Designing a minibinder against a betaproteobacterial transcriptional repressor

This site poses a mixed chemical problem: a strand edge whose backbone needs hydrogen-bond partners lies beside a largely nonpolar loop. The target is a transcriptional repressor from Betaproteobacteria. Nothing here is measured; all structures and outcomes come from computational prediction.

Target sequence: MIANPDTAHSHPAAPDAPSARELITARGGRVTRTRVAVLDVLRSAPRPLNHDQIAAELEAAGEQHDRVTLYRALDWLVEQGIATRVAGSDRAWKFELVRDTGHRHAHFHCQRCGRVLCLDEVEPALAGALPAGFRLEQAELVLHGACADCTAPPPTP

Starting binder: QRRYTFTVTADVEFPGRPIPITLTMRFVSDDDDDDRVDALRAYSVVAFKRRVRRLFGDGPRMRIRVRRRQ

The binder has 70 residues, so higher numbers belong to the target, and lower ones to the binder unless stated. Its second strand pairs with the target strand from R135 to H144, while its helix lies over the target loop from P124 to F134. Each candidate is built on the current lead, the best design so far.

The first candidate is P20I, at a strand proline that pairs with the backbone of target H144 and rests against that residue. In this binder, the edit boosts predicted binding, and it is carried forward. Isoleucine keeps the same contacts, so the benefit may come from its beta-branched shape, which suits a strand better than proline's ring.

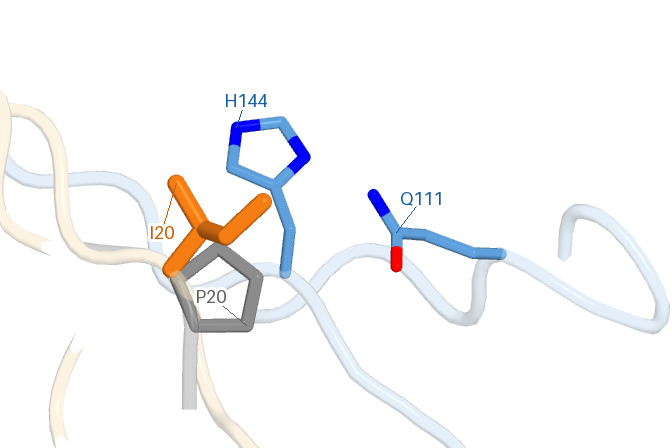
P20I beside target Q111 and H144, with the old side chain overlaid in gray, the new one orange and target residues blue. Throughout, dashed lines are the polar contacts of just the one model drawn; a bond that most other predictions lack is treated as absent in the text.

Next come T22V, L23H and F27W, where the old residues pair with V142, touch L141, and contact L130 and L136, respectively. According to the prediction, the binder is no better or worse at holding the target, so the current lead stays. Tryptophan also reaches P131, F134 and R135, but the binder's D30 loses its salt bridge to R135, possibly offsetting that gain.

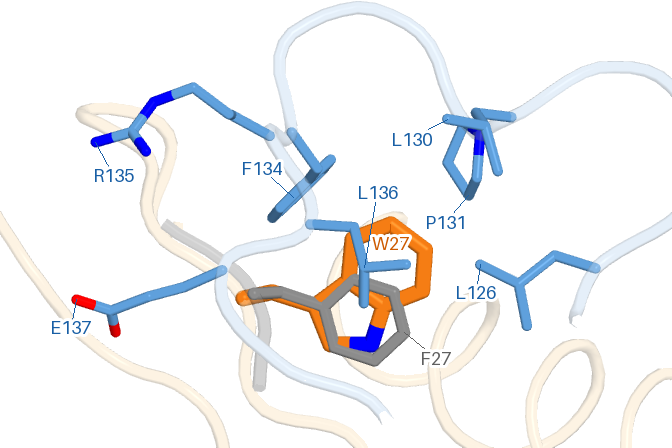
F27W among target L130, P131, F134 and L136.

Y43I replaces a helix tyrosine lying across target A127, A129, L130 and P131. Binding is expected to stay level with the current lead. Isoleucine retains only L130 and P131, suggesting that a smaller nonpolar side chain covers enough of this loop.

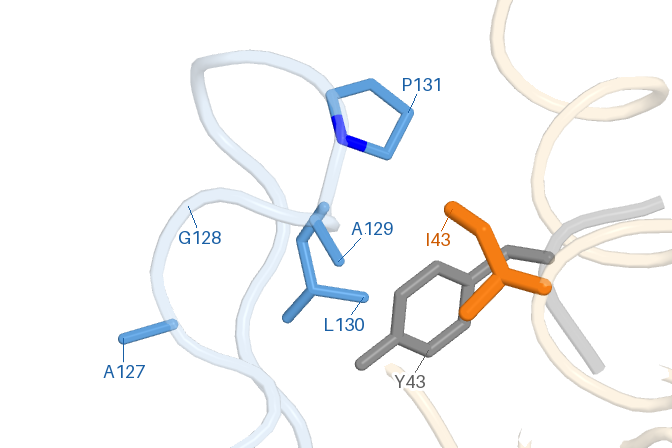
Y43I against the target loop from A127 to P131.

Y43R changes the same tyrosine, alongside I21M and F56Y; I21 touches L141, and F56 touches the target's I2 and L143. The predicted effect on binding is detrimental. The binder cannot be placed on the target with confidence, leaving no contacts to interpret. Charge against the nonpolar loop is one possible cause.

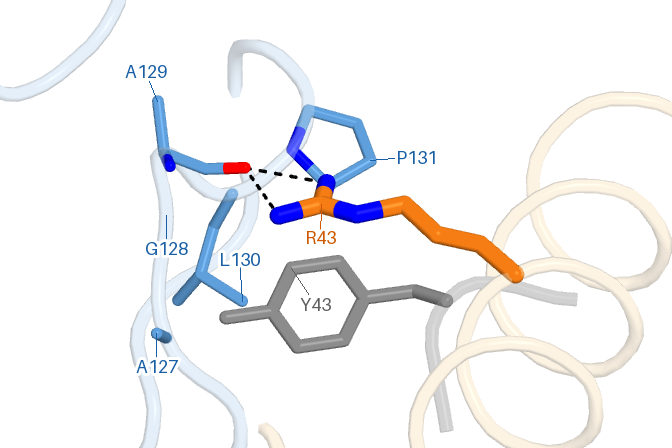
Y43R with target residues A127 to P131.

T22E, R50A and R51T alter the threonine paired with V142 and two helix arginines, R50 against A127 and R51 against P124 and L141. The binder is now predicted to bind far more readily, and this becomes the current lead. E22 keeps the pairing and adds a hydrogen bond and packing with H144. A50 only grazes A125, while T51 preserves the arginine's contacts and hydrogen-bonds to the A125 backbone. Shorter side chains may let the helix settle against the loop, though no edit is tested alone.

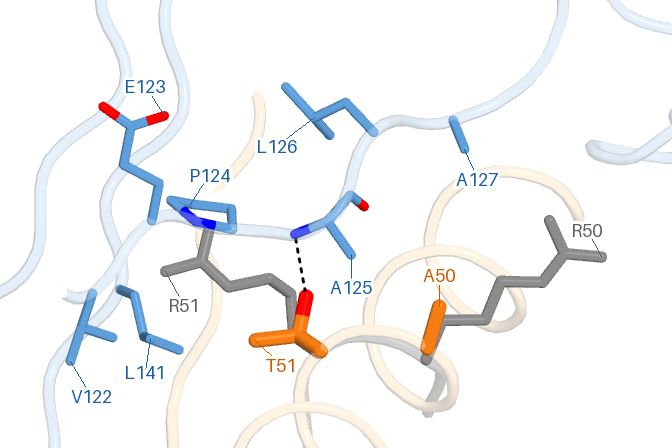
R51T and R50A near target P124, A125, A127 and L141.

R17Y, D30A and R54T replace residues that hydrogen-bond to the A146 backbone, form a salt bridge with R135 and touch A125, respectively. In sum, the predicted change is neutral. Y17 rests on A146, while A30 and T54 hardly reach the target, so the old polar links look dispensable.

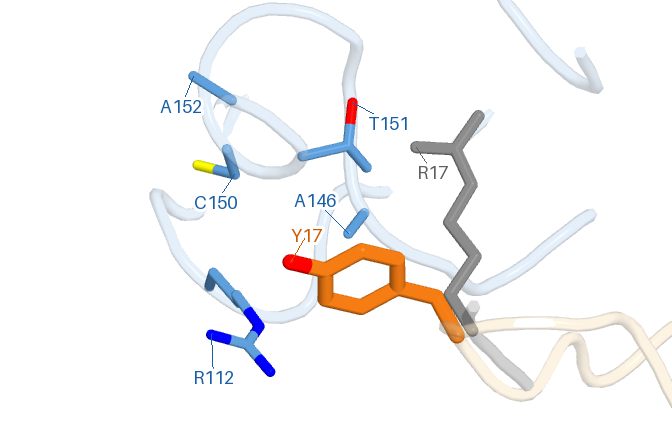
R17Y overlaid near target A146 and T151.

In I21E, A47L and L55P, the old residues contact L143, skim A125 and contact V122, respectively. Together these edits reduce predicted binding. E21 still meets L143, L47 makes only glancing contacts, and P55 has no lasting partner. A carboxylate beside leucine and a proline within a helix are both plausible costs.

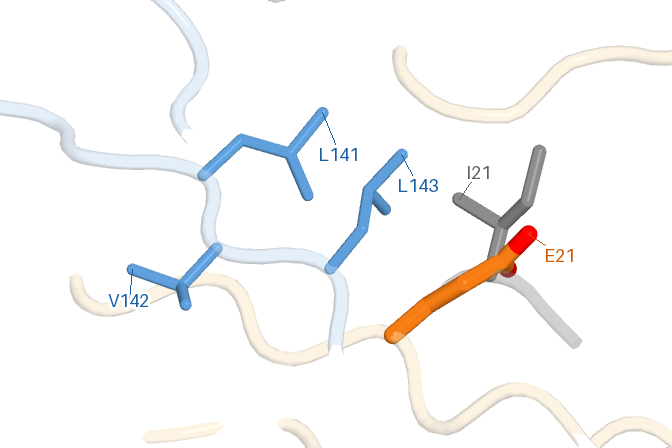
I21E beside target L141, V142 and L143.

I21V alone trims the isoleucine that touches L143. The prediction has the binder holding the target no better or worse. Valine keeps that contact, so the extra carbon seems unnecessary.

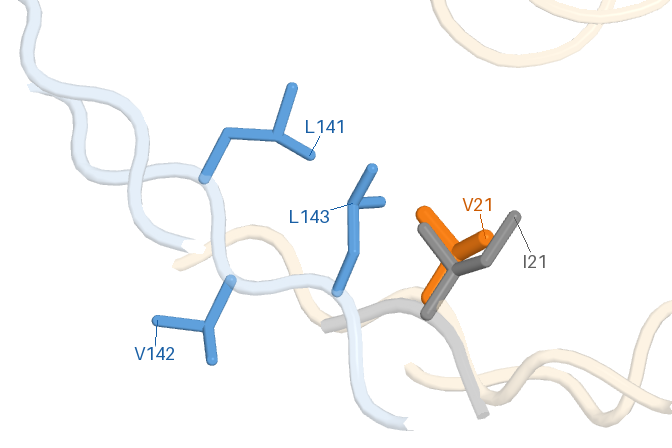
I21V beside target L141, V142 and L143.

I20T and E22T change the residues lying against H144, while F48V changes one with no consistent target contact. Expected binding remains level with the current lead. T20 keeps its contacts, and T22 keeps the V142 pairing but loses H144. This hints that the helix edits mattered more than E22 in the earlier large gain.

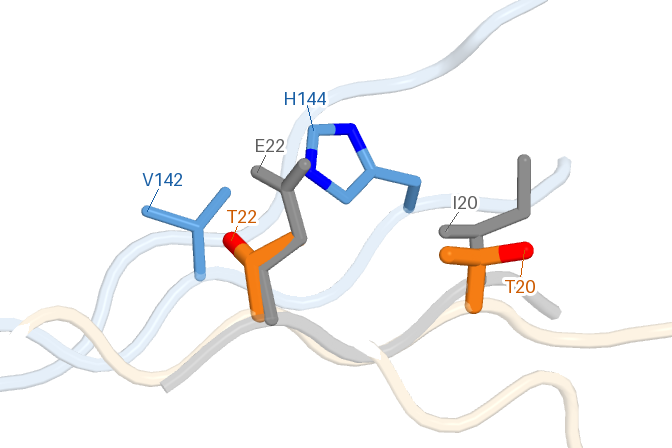
E22T and I20T overlaid beside target V142 and H144.

R3L, A47K and R54K replace an arginine salt-bridged to E137, an alanine that skims A125 and an arginine resting on A125. The computed effect on binding is neutral. K47 reaches L126 and hydrogen-bonds to the A127 backbone, while L3 and K54 only brush the target, so gains and losses may cancel.

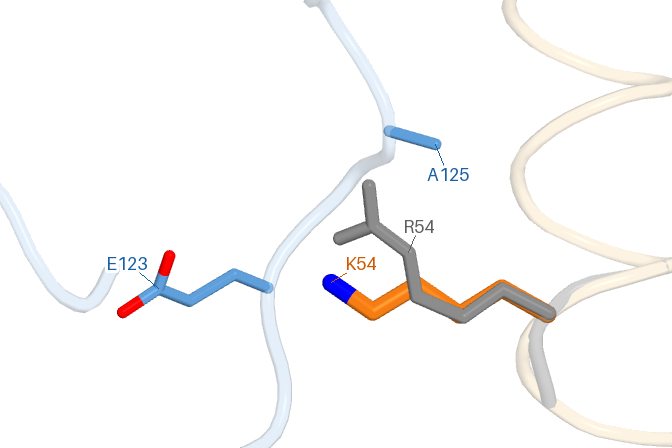
R54K overlaid near target E123 and A125.

I21V returns with D30Y and A39S, at residues that touch L143, form the R135 salt bridge and touch P131, respectively. The binder is predicted to bind as before. V21 and S39 keep their partners. Y30 spreads over the target's R47, P48 and G133 to R135, and hydrogen-bonds to E96 and the G133 backbone. Losing the salt bridge and S29's bond to G133 may offset this wider footprint.

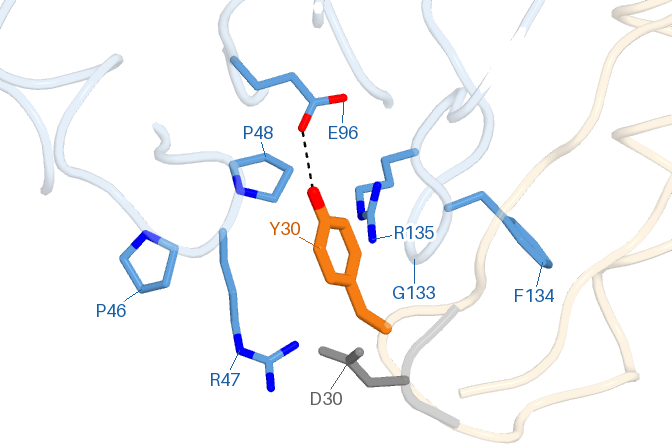
D30Y overlaid among target R47, P48, E96, F134 and R135.

Y4T, I20N and R54F replace residues touching F134, H144 and A125, respectively. Overall, the prediction is a setback. N20 still pairs with H144, but T4 and F54 lose regular contact, and the binder's E22, S29 and D30 lose polar links. Reduced cover on F134 or asparagine's weak strand preference could contribute.

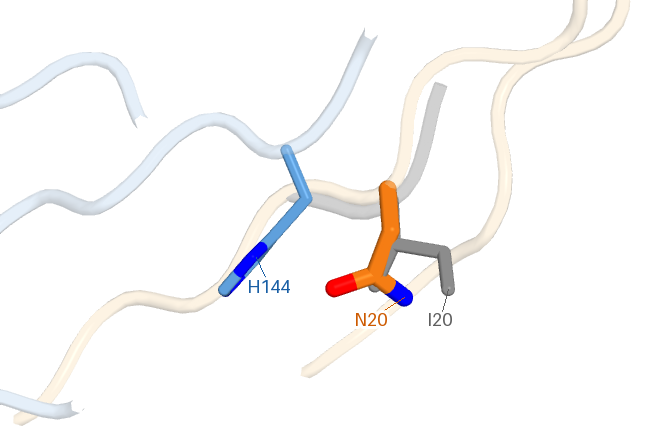
I20N overlaid beside target H144.

I20S, L23I and S29M all fall on the pairing strand, where I20 meets H144, L23 touches P124 and L141, and S29 touches F134 and bonds to the G133 backbone. In this binder, they reduce predicted binding. S20 keeps its contacts, I23 loses P124, and M29 loses the hydrogen bond. Those losses may matter, as may serine's lack of the beta branch that isoleucine and threonine share.

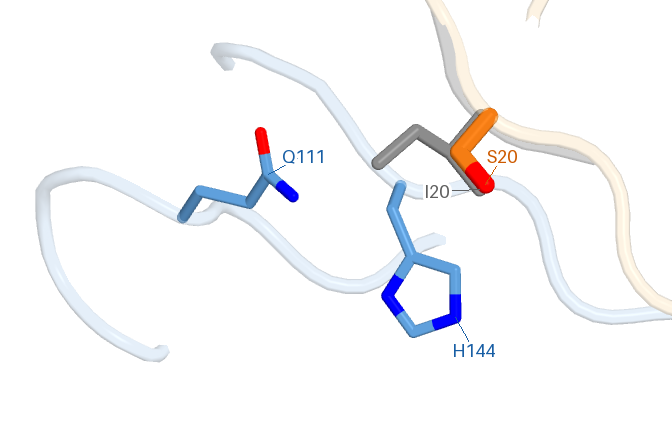
I20S beside target Q111 and H144.

Y4M, T24H and R36L alter two residues against F134 and the threonine paired with E140; R36 also bonds to the A132 backbone. According to the prediction, the hold on the target is unchanged. M4 and L36 still cover F134 and H24 still pairs with E140, which may be why losing the A132 bond is tolerated.

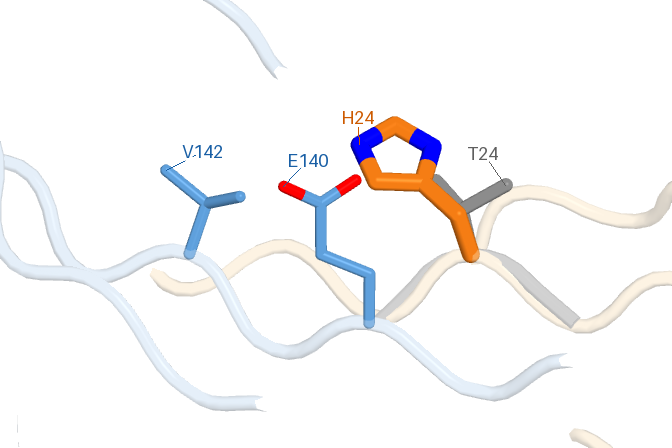
T24H overlaid beside target E140 and V142.

R26I replaces an arginine that pairs with the backbones of E137 and Q138, forming a salt bridge to the first and a further hydrogen bond to the second. Binding is expected to match the current lead. Isoleucine keeps the pairing and lies against both residues, suggesting that the charge is unnecessary.

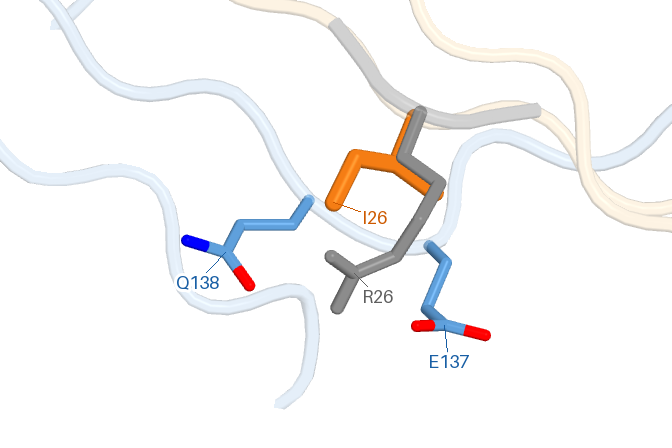
R26I beside target E137 and Q138.

E22G, L23Y and F27L change side chains that contact H144, P124 and L141, and L130 and L136, respectively. The modelled effect on binding is unfavorable. G22 keeps only its backbone pairing, Y23 trades L141 for A139 and a bond to the A125 backbone, and L27 loses L130. A more flexible strand and poorer cover of the target's leucines are both plausible reasons.

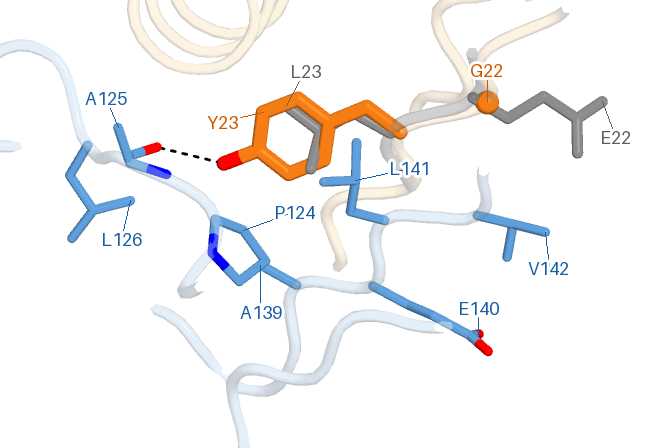
L23Y and E22G overlaid near target P124, A125, A139, L141 and V142.

A39L enlarges a helix alanine that sits on P131. The binder is predicted to bind as readily as before. Leucine touches the same proline and finds no new partner, so the added bulk seems to offer little.

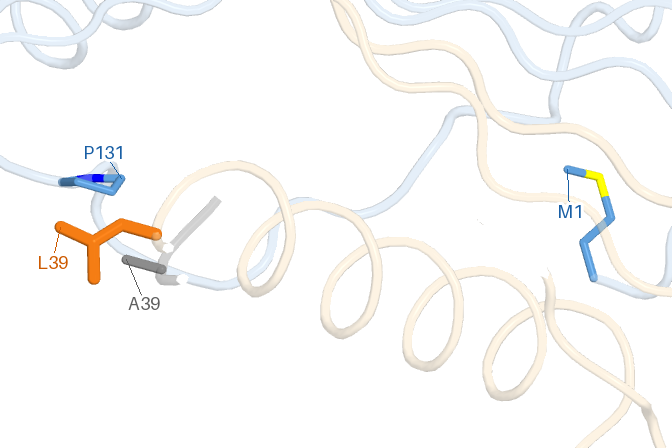
A39L near target M1 and P131.

F27Y adds a hydroxyl to the ring lying on L130 and L136. The prediction amounts to a neutral change. Tyrosine touches both leucines, suggesting that the ring does the work.

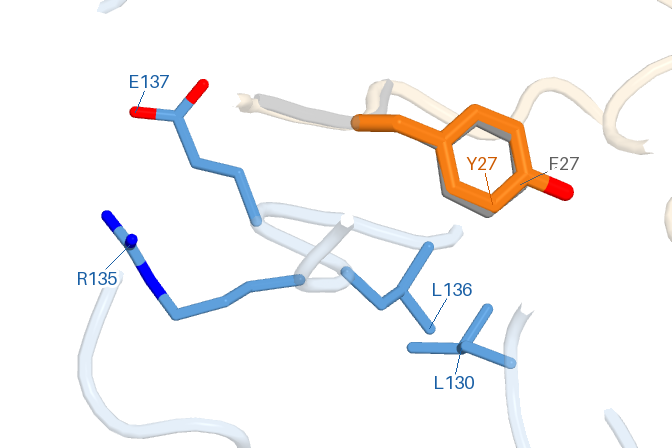
F27Y overlaid near target L130 and L136.

R3F, P15R and A47S replace the arginine salt-bridged to E137, a loop proline with no lasting target contact and the alanine that skims A125. In this binder, they boost predicted binding and are carried forward. F3 only grazes E137, R15 has no regular partner, and S47 touches L126 and hydrogen-bonds to the A127 backbone. A small polar residue may fit well here, but K47 makes the same contacts in a neutral candidate, so contacts alone do not explain the gain.

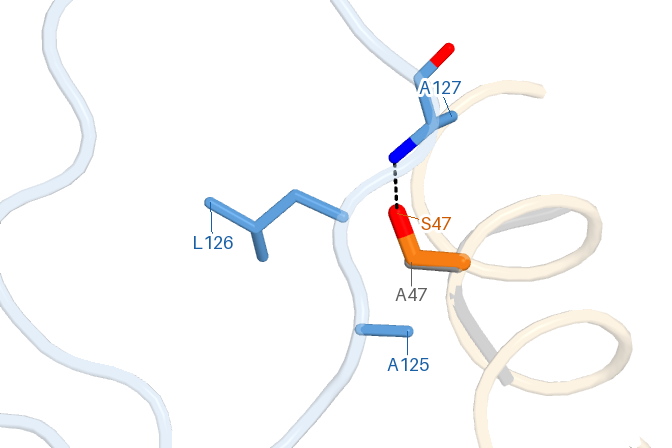
A47S beside target A125, L126 and A127.

That candidate is the best overall. It carries R3F, P15R, P20I, T22E, A47S, R50A and R51T, and is predicted to bind far better than the start, with a confidently modelled interface.

Final binder: QRFYTFTVTADVEFRGRPIIIELTMRFVSDDDDDDRVDALRAYSVVSFKATVRRLFGDGPRMRIRVRRRQ

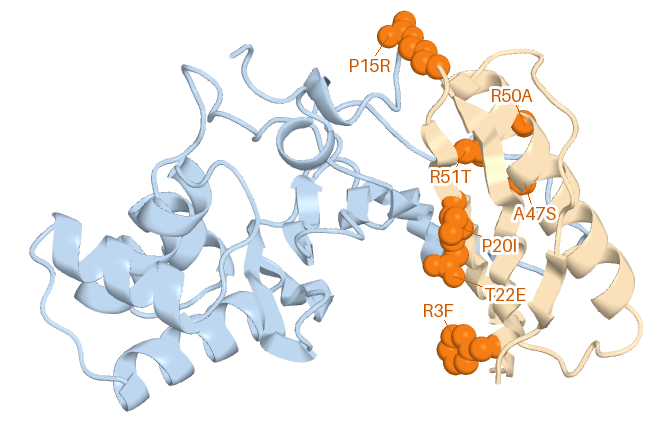
The final complex, with the target pale blue, the binder pale orange and side chains that differ from the start as orange spheres.

For this target, the predictions favor a strand that pairs with the edge from R135 to H144 through binder positions 20, 22, 24, 26 and 28. Side chains at 22, 24 and 26 can vary, while 20 seems to prefer a beta-branched residue. Between them, the favored designs cover the target's leucines with isoleucine or valine at 21, leucine at 23, methionine at 25 and an aromatic ring at 27. Positions 4, 36 and 40 keep sizable side chains against F134.

On the helix, the predictions favor tyrosine or isoleucine at 43 and short residues at 47, 50 and 51, with S47 and T51 bonding to the target loop's backbone. Individual salt bridges look optional, and extra bulk alone brings no predicted gain. The changes to avoid are charge at 21 or 43, proline in the helix, glycine at 22, and serine or asparagine at 20, although each appears only alongside other edits, so its own cost remains an inference.